A binder for this site has to cover a long, largely hydrophobic helical surface while accommodating the polar and charged side chains that interrupt it. The target is a CARD domain-containing protein from Bacillota, possibly a single domain of it, and the binder is a 94-residue minibinder. All structures and outcomes described here, however plausible, are computed rather than measured.

Target sequence: MKKLEMIGQLADLKEIDYKNTLSISVLLELLIEKNLITRQDFVRKARELEAATLAEIILSRRSQTPVSSSPSQLNP

Starting design: SIEDFKREVEKLGKQIDIDEKKIEKYEKIIENFEEEVAEEKEEAEEDGDEEEKAEVAEDEALLQALKDALKDLKENTIKFRDLEKLIVEFLKNN

Two binder helices form the starting interface. At one end, their acidic residues pair with target K2 and K3, beside hydrophobic packing on target M6, L10 and L13. In the middle, binder D19 and N76 hydrogen-bond to target N20 and D17, respectively. At the other end, binder L83, L86 and F90 gather around target F42.

The first candidate, F80D in helix 2, leaves predicted binding essentially unchanged. The phenylalanine lies against target N20, T21 and I24, whereas the aspartate reaches only I24. In this pose the ring apparently contributes little on a partly polar patch. The starting design is retained.

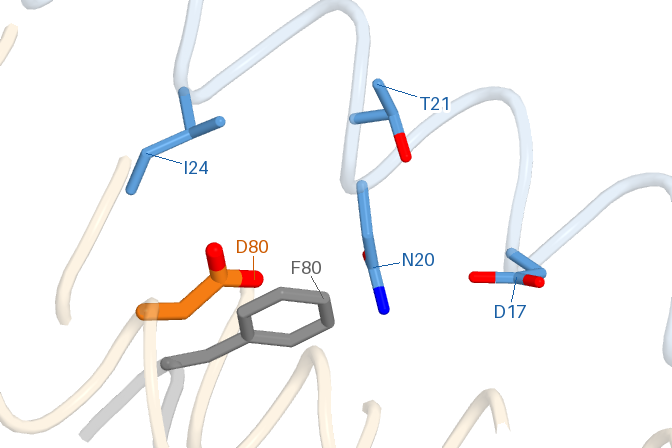
F80D beside target D17, N20, T21 and I24, with the old side chain in gray, the new one in orange and target residues in blue. Only one of the repeated predictions is pictured each time, with dashes for its possible hydrogen bonds; only those that persist from model to model count as bonds in the text.

F5L, in helix 1, is computed to be favorable. The aromatic ring rests on target L27, L30 and L31, while the leucine keeps L30 and meets K34. Elsewhere, binder L70 gains contact with target L13. The smaller hydrophobe may let the helices settle more comfortably, and this candidate becomes the best design so far.

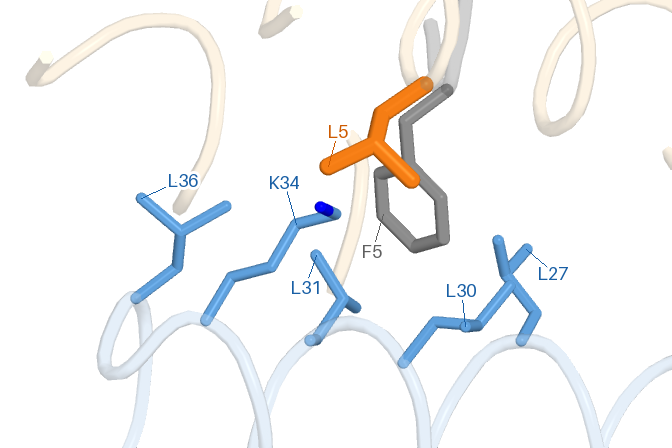
F5L with target L27, L30, L31, K34 and L36.

With F90Y, near the end of helix 2, predicted binding is reduced. Phenylalanine touches both I37 and F42 of the target, but tyrosine retains only I37. The added hydroxyl is probably hard to accommodate among nonpolar side chains, where it would shed water without gaining a partner.

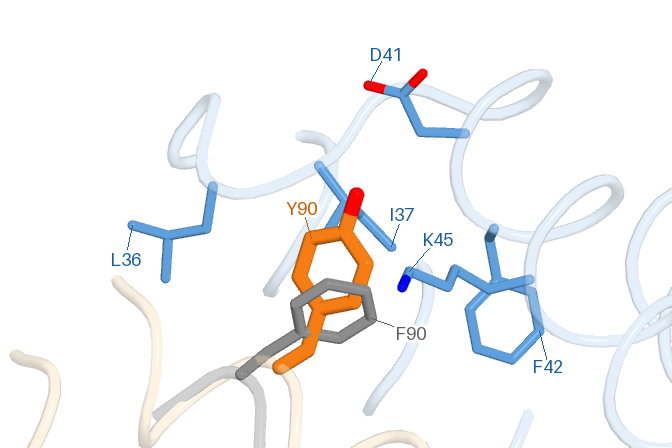
F90Y with target L36, I37, D41, F42 and K45.

The helix 2 replacement L73R is inferior by the score. Leucine sits against target I16 and D17; arginine lies along L13 and D17 and forms a salt bridge with the latter. However, binder A65, L66 and A69 lose their respective contacts with target L10, Q9 and L13. The new ion pair seems not to repay the loosened packing along the helix.

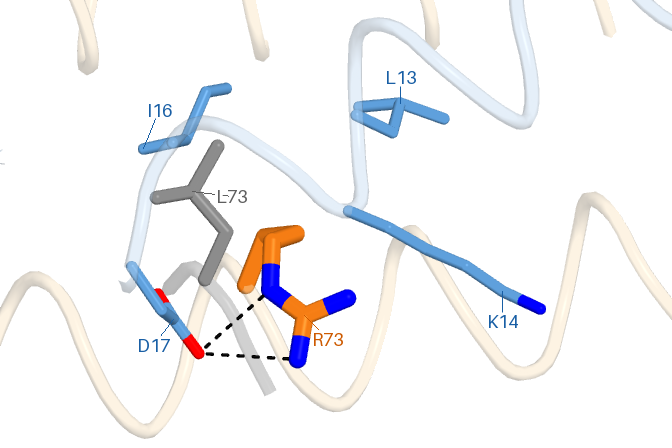
L73R with target L13, K14, I16 and D17.

E58G, earlier in helix 2, is computed to be neutral and is not kept. The glutamate's salt bridge with target K3 disappears, and glycine only grazes that lysine. This ion pair appears dispensable, perhaps because binder D59 is also placed to pair with K3.

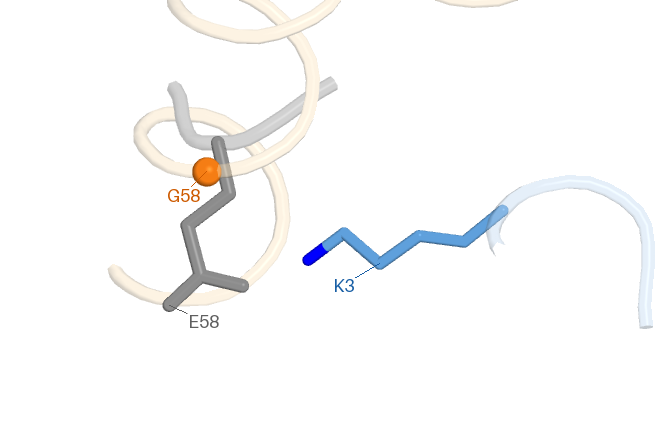
E58G beside target K3.

The candidate N76R is computed to be unfavorable. The asparagine, in helix 2, touches target D17 and hydrogen-bonds to it. Arginine could in principle pair with that carboxylate, but the modelled complex has no reliable arrangement, so its contacts cannot explain the result.

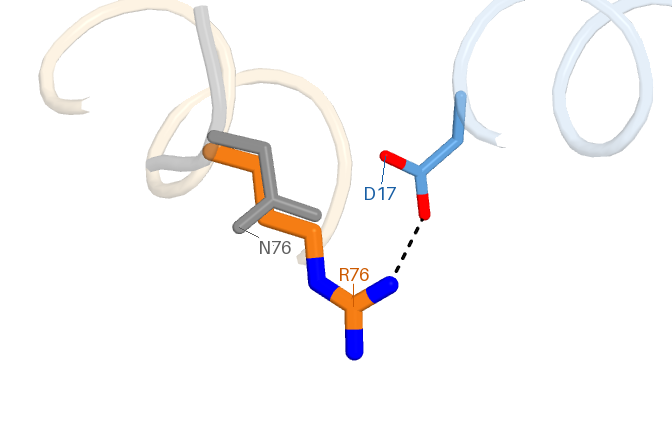
N76R beside target D17.

Predicted binding is greatly improved by R81M in helix 2. The arginine has no consistent partner, whereas methionine lies against target I57, I58 and R61, and the whole binder shifts. Binder L5, K22 and L62 gain contacts with target L36, I16 and L10, respectively, while binder V9, L12 and D19 lose theirs with target L27, I24 and I16. A flexible nonpolar chain plausibly suits the isoleucines, and removing a positive charge near target R61 may also help, although the benefit could lie in the broader rearrangement. R81M is carried forward with F5L.

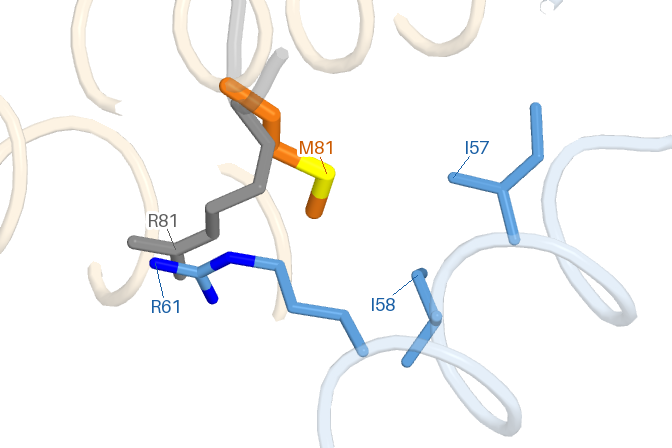
R81M with target I57, I58 and R61, the old binder being superposed on the new pose.

On this background, N76L is inferior by the score. In the shifted pose, the asparagine hydrogen-bonds to target T21 and the backbone of D17 while touching N20 and I24. Leucine contacts the same residues, but its side chain cannot form hydrogen bonds. Together with the arginine result, this suggests that the position needs a compact polar group.

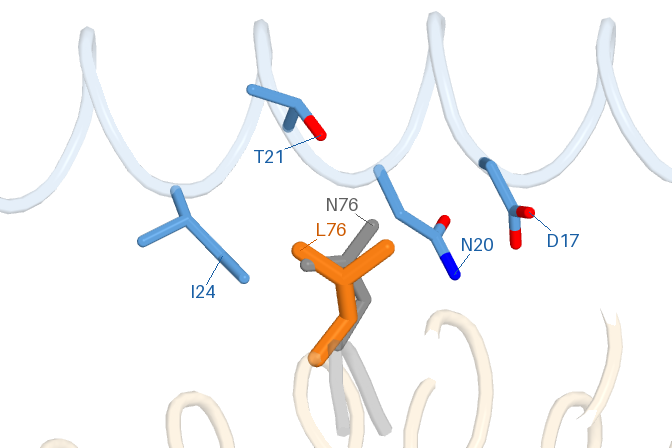
N76L with target D17, N20, T21 and I24.

The paired helix 2 replacement K79Q/D82A is computed to be strongly favorable. The lysine touches only target I24, and glutamine adds F42. The aspartate lies against target F42 and K45, and alanine adds A46. Nearby, binder I78 gains packing on target A46 and E50, although N76 loses its hydrogen bond to the target backbone. Removing charges from this largely nonpolar face probably lets the helix seat more closely, but the candidate does not separate the two contributions. Both replacements enter the best design so far.

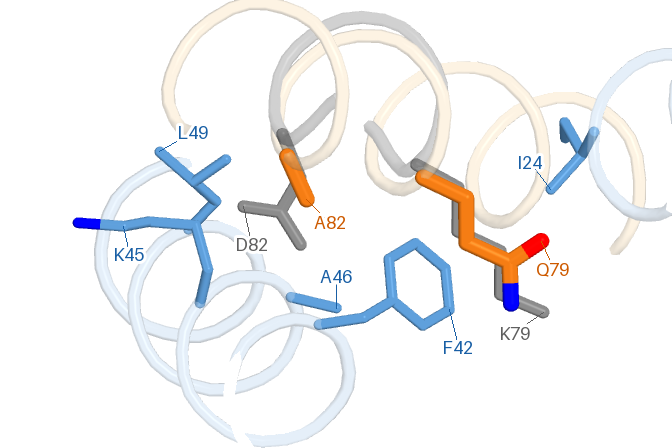
K79Q/D82A with target I24, F42, K45, A46 and L49.

Q79S leaves predicted binding about the same. Serine touches target I24 and F42 as glutamine does, and binder N76 recovers its hydrogen bond to the backbone of target D17. The length and amide of glutamine thus seem unnecessary, but with no clear gain Q79 stays.

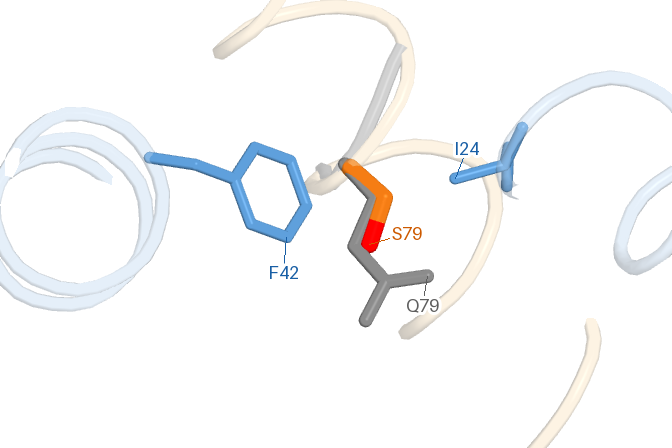
Q79S with target I24 and F42.

F80M/A82D is far inferior by the score. Methionine keeps the ring's contacts with target N20 and I24 but loses S23. Aspartate gives up the alanine's place against target F42, K45 and A46 and touches L49 instead, while binder I78 loses target A46. A carboxylate may be poorly tolerated where the helices approach so closely, though loss of the aromatic ring could also contribute.

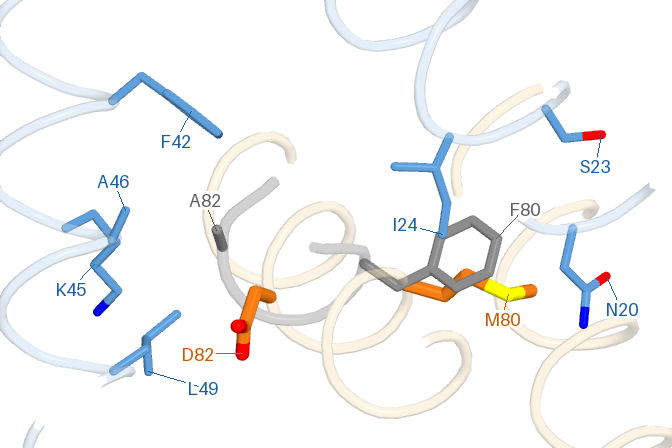
F80M/A82D with target N20, S23, I24, F42, K45, A46 and L49.

D19L/D59Y, which alters both helices, is computed to be neutral. Leucine exchanges the hydrogen bond to target N20 for packing on the same residue, and tyrosine exchanges the salt bridge with target K3 for packing on M1 and K3. The new contacts may roughly offset the lost polar ones, or the replacements may offset each other. Neither is kept.

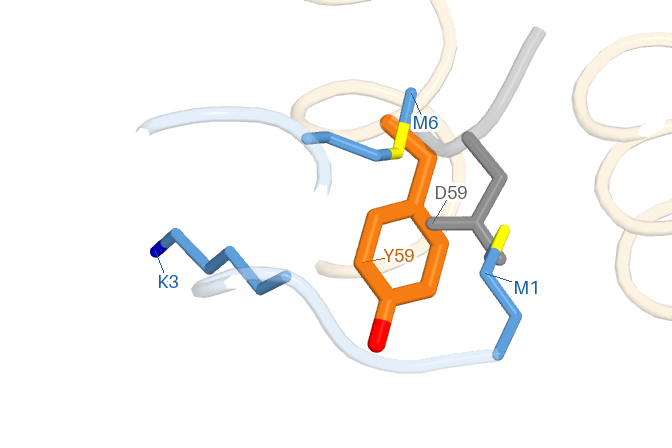
D59Y with target M1, K3 and M6.

Predicted binding is also unchanged by E55I in helix 2. The glutamate only brushes target K3, and isoleucine finds no lasting contact. The position seems too peripheral for a hydrophobic side chain to bury useful surface.

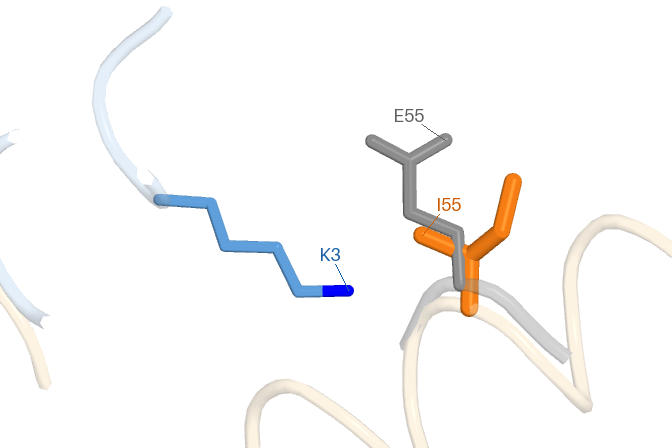
E55I beside target K3.

The candidate A82I is computed to be unfavorable. Isoleucine retains the alanine's contacts with target F42, K45 and A46 and adds L49. Its neighbors rearrange, however: binder I78 and M81 reach target I57, but I78 loses target A46 and E50, and binder K85 loses target L49. The branched side chain probably wedges the helices apart, which suggests that small size matters here as well as nonpolar character.

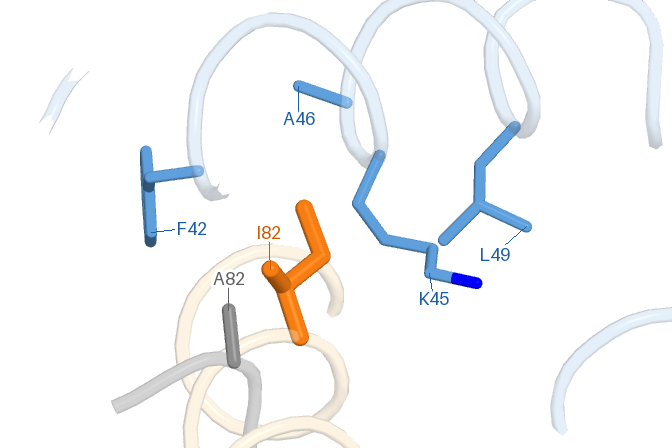
A82I with target F42, K45, A46 and L49.

With D19Y/F80S, predicted binding is sharply reduced. Tyrosine preserves the aspartate's hydrogen bond to target N20 and also packs against it. Serine scarcely reaches target I24, where phenylalanine covers N20, S23 and I24, and binder E8 and Q15 lose their contacts with target L27 and N20. Loss of the ring is a possible cause, but the neutral F80D result means that it would have to matter only in the later design, with its shifted pose. The bulky tyrosine may share the responsibility.

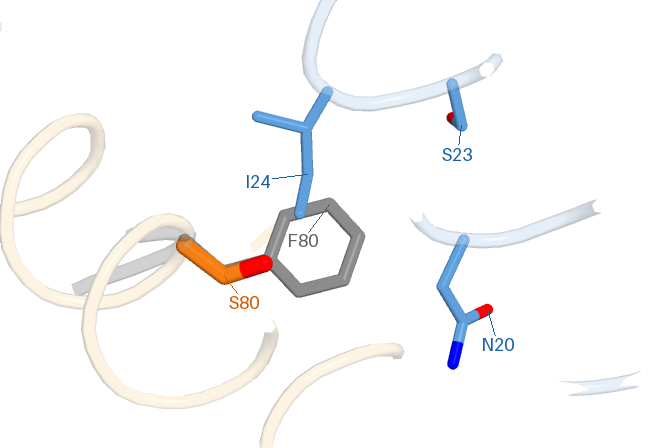
F80S with target N20, S23 and I24.

Q79L is equivalent by the score to the best design so far and is not adopted. Leucine, like glutamine, lies against target I24 and F42. Since glutamine, serine and leucine fare alike, any benefit from the earlier replacement at this position more likely reflects removal of lysine than a particular new interaction.

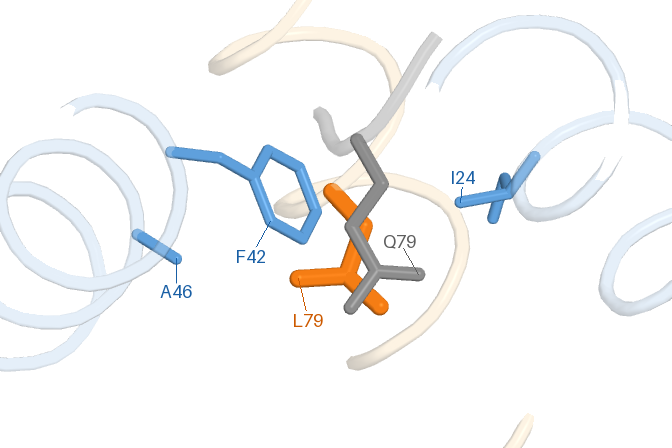
Q79L with target I24, F42 and A46.

E8D/L83I leaves predicted binding essentially unchanged. In helix 1, the shorter aspartate nearly loses the glutamate's contact with target L27. In helix 2, isoleucine keeps target L27 and F42 but gives up the leucine's contacts with I24 and L28. The interface apparently tolerates this conservative pair despite the thinner packing, and neither replacement is carried forward.

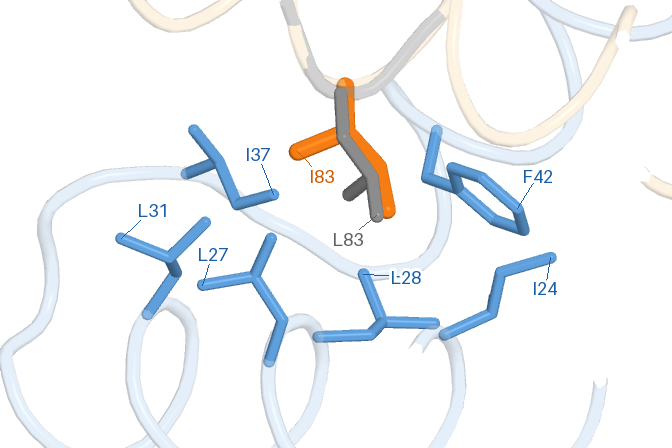
L83I with target I24, L27, L28, L31, I37 and F42.

The best design overall is F5L/K79Q/R81M/D82A, which is far superior to the start by the score and has a confidently predicted interface.

Final design: SIEDLKREVEKLGKQIDIDEKKIEKYEKIIENFEEEVAEEKEEAEEDGDEEEKAEVAEDEALLQALKDALKDLKENTIQFMALEKLIVEFLKNN

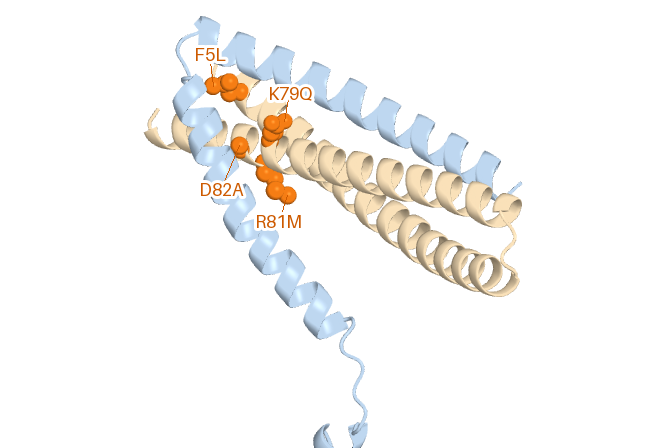
The final complex, with the target in pale blue, the binder in pale orange and side chains that differ from the start as orange spheres.

The predictions favor, above all, an uncharged stretch of helix 2 from position 78 to 83, much of it facing target I24, F42 and A46. Binder position 82 does best with a small alanine: isoleucine is unfavorable, and aspartate appears so, although it is tested only in pairs. Position 79 accepts varied neutral side chains. Methionine is strongly preferred to arginine at 81, yet it has no steady target contact in the final model, so its effect may be indirect. F80 is prudently retained in the final pose, with the caveat that the evidence also comes from paired replacements.

Elsewhere on the binder, the predictions favor leucine over phenylalanine at 5, a hydrogen-bonding asparagine at 76 facing target T21, and nonpolar side chains at 73 and 90. Binder Y26, F33, L62, L66 and L86 supply further modelled packing, though none is varied, while the acidic positions 55, 58 and 59 near target K3 seem tolerant. The changes to avoid are arginine at 73 or 76, leucine at 76, a hydroxyl on the ring at 90, and bulk or charge at 82, even where the new side chain makes an additional contact of its own.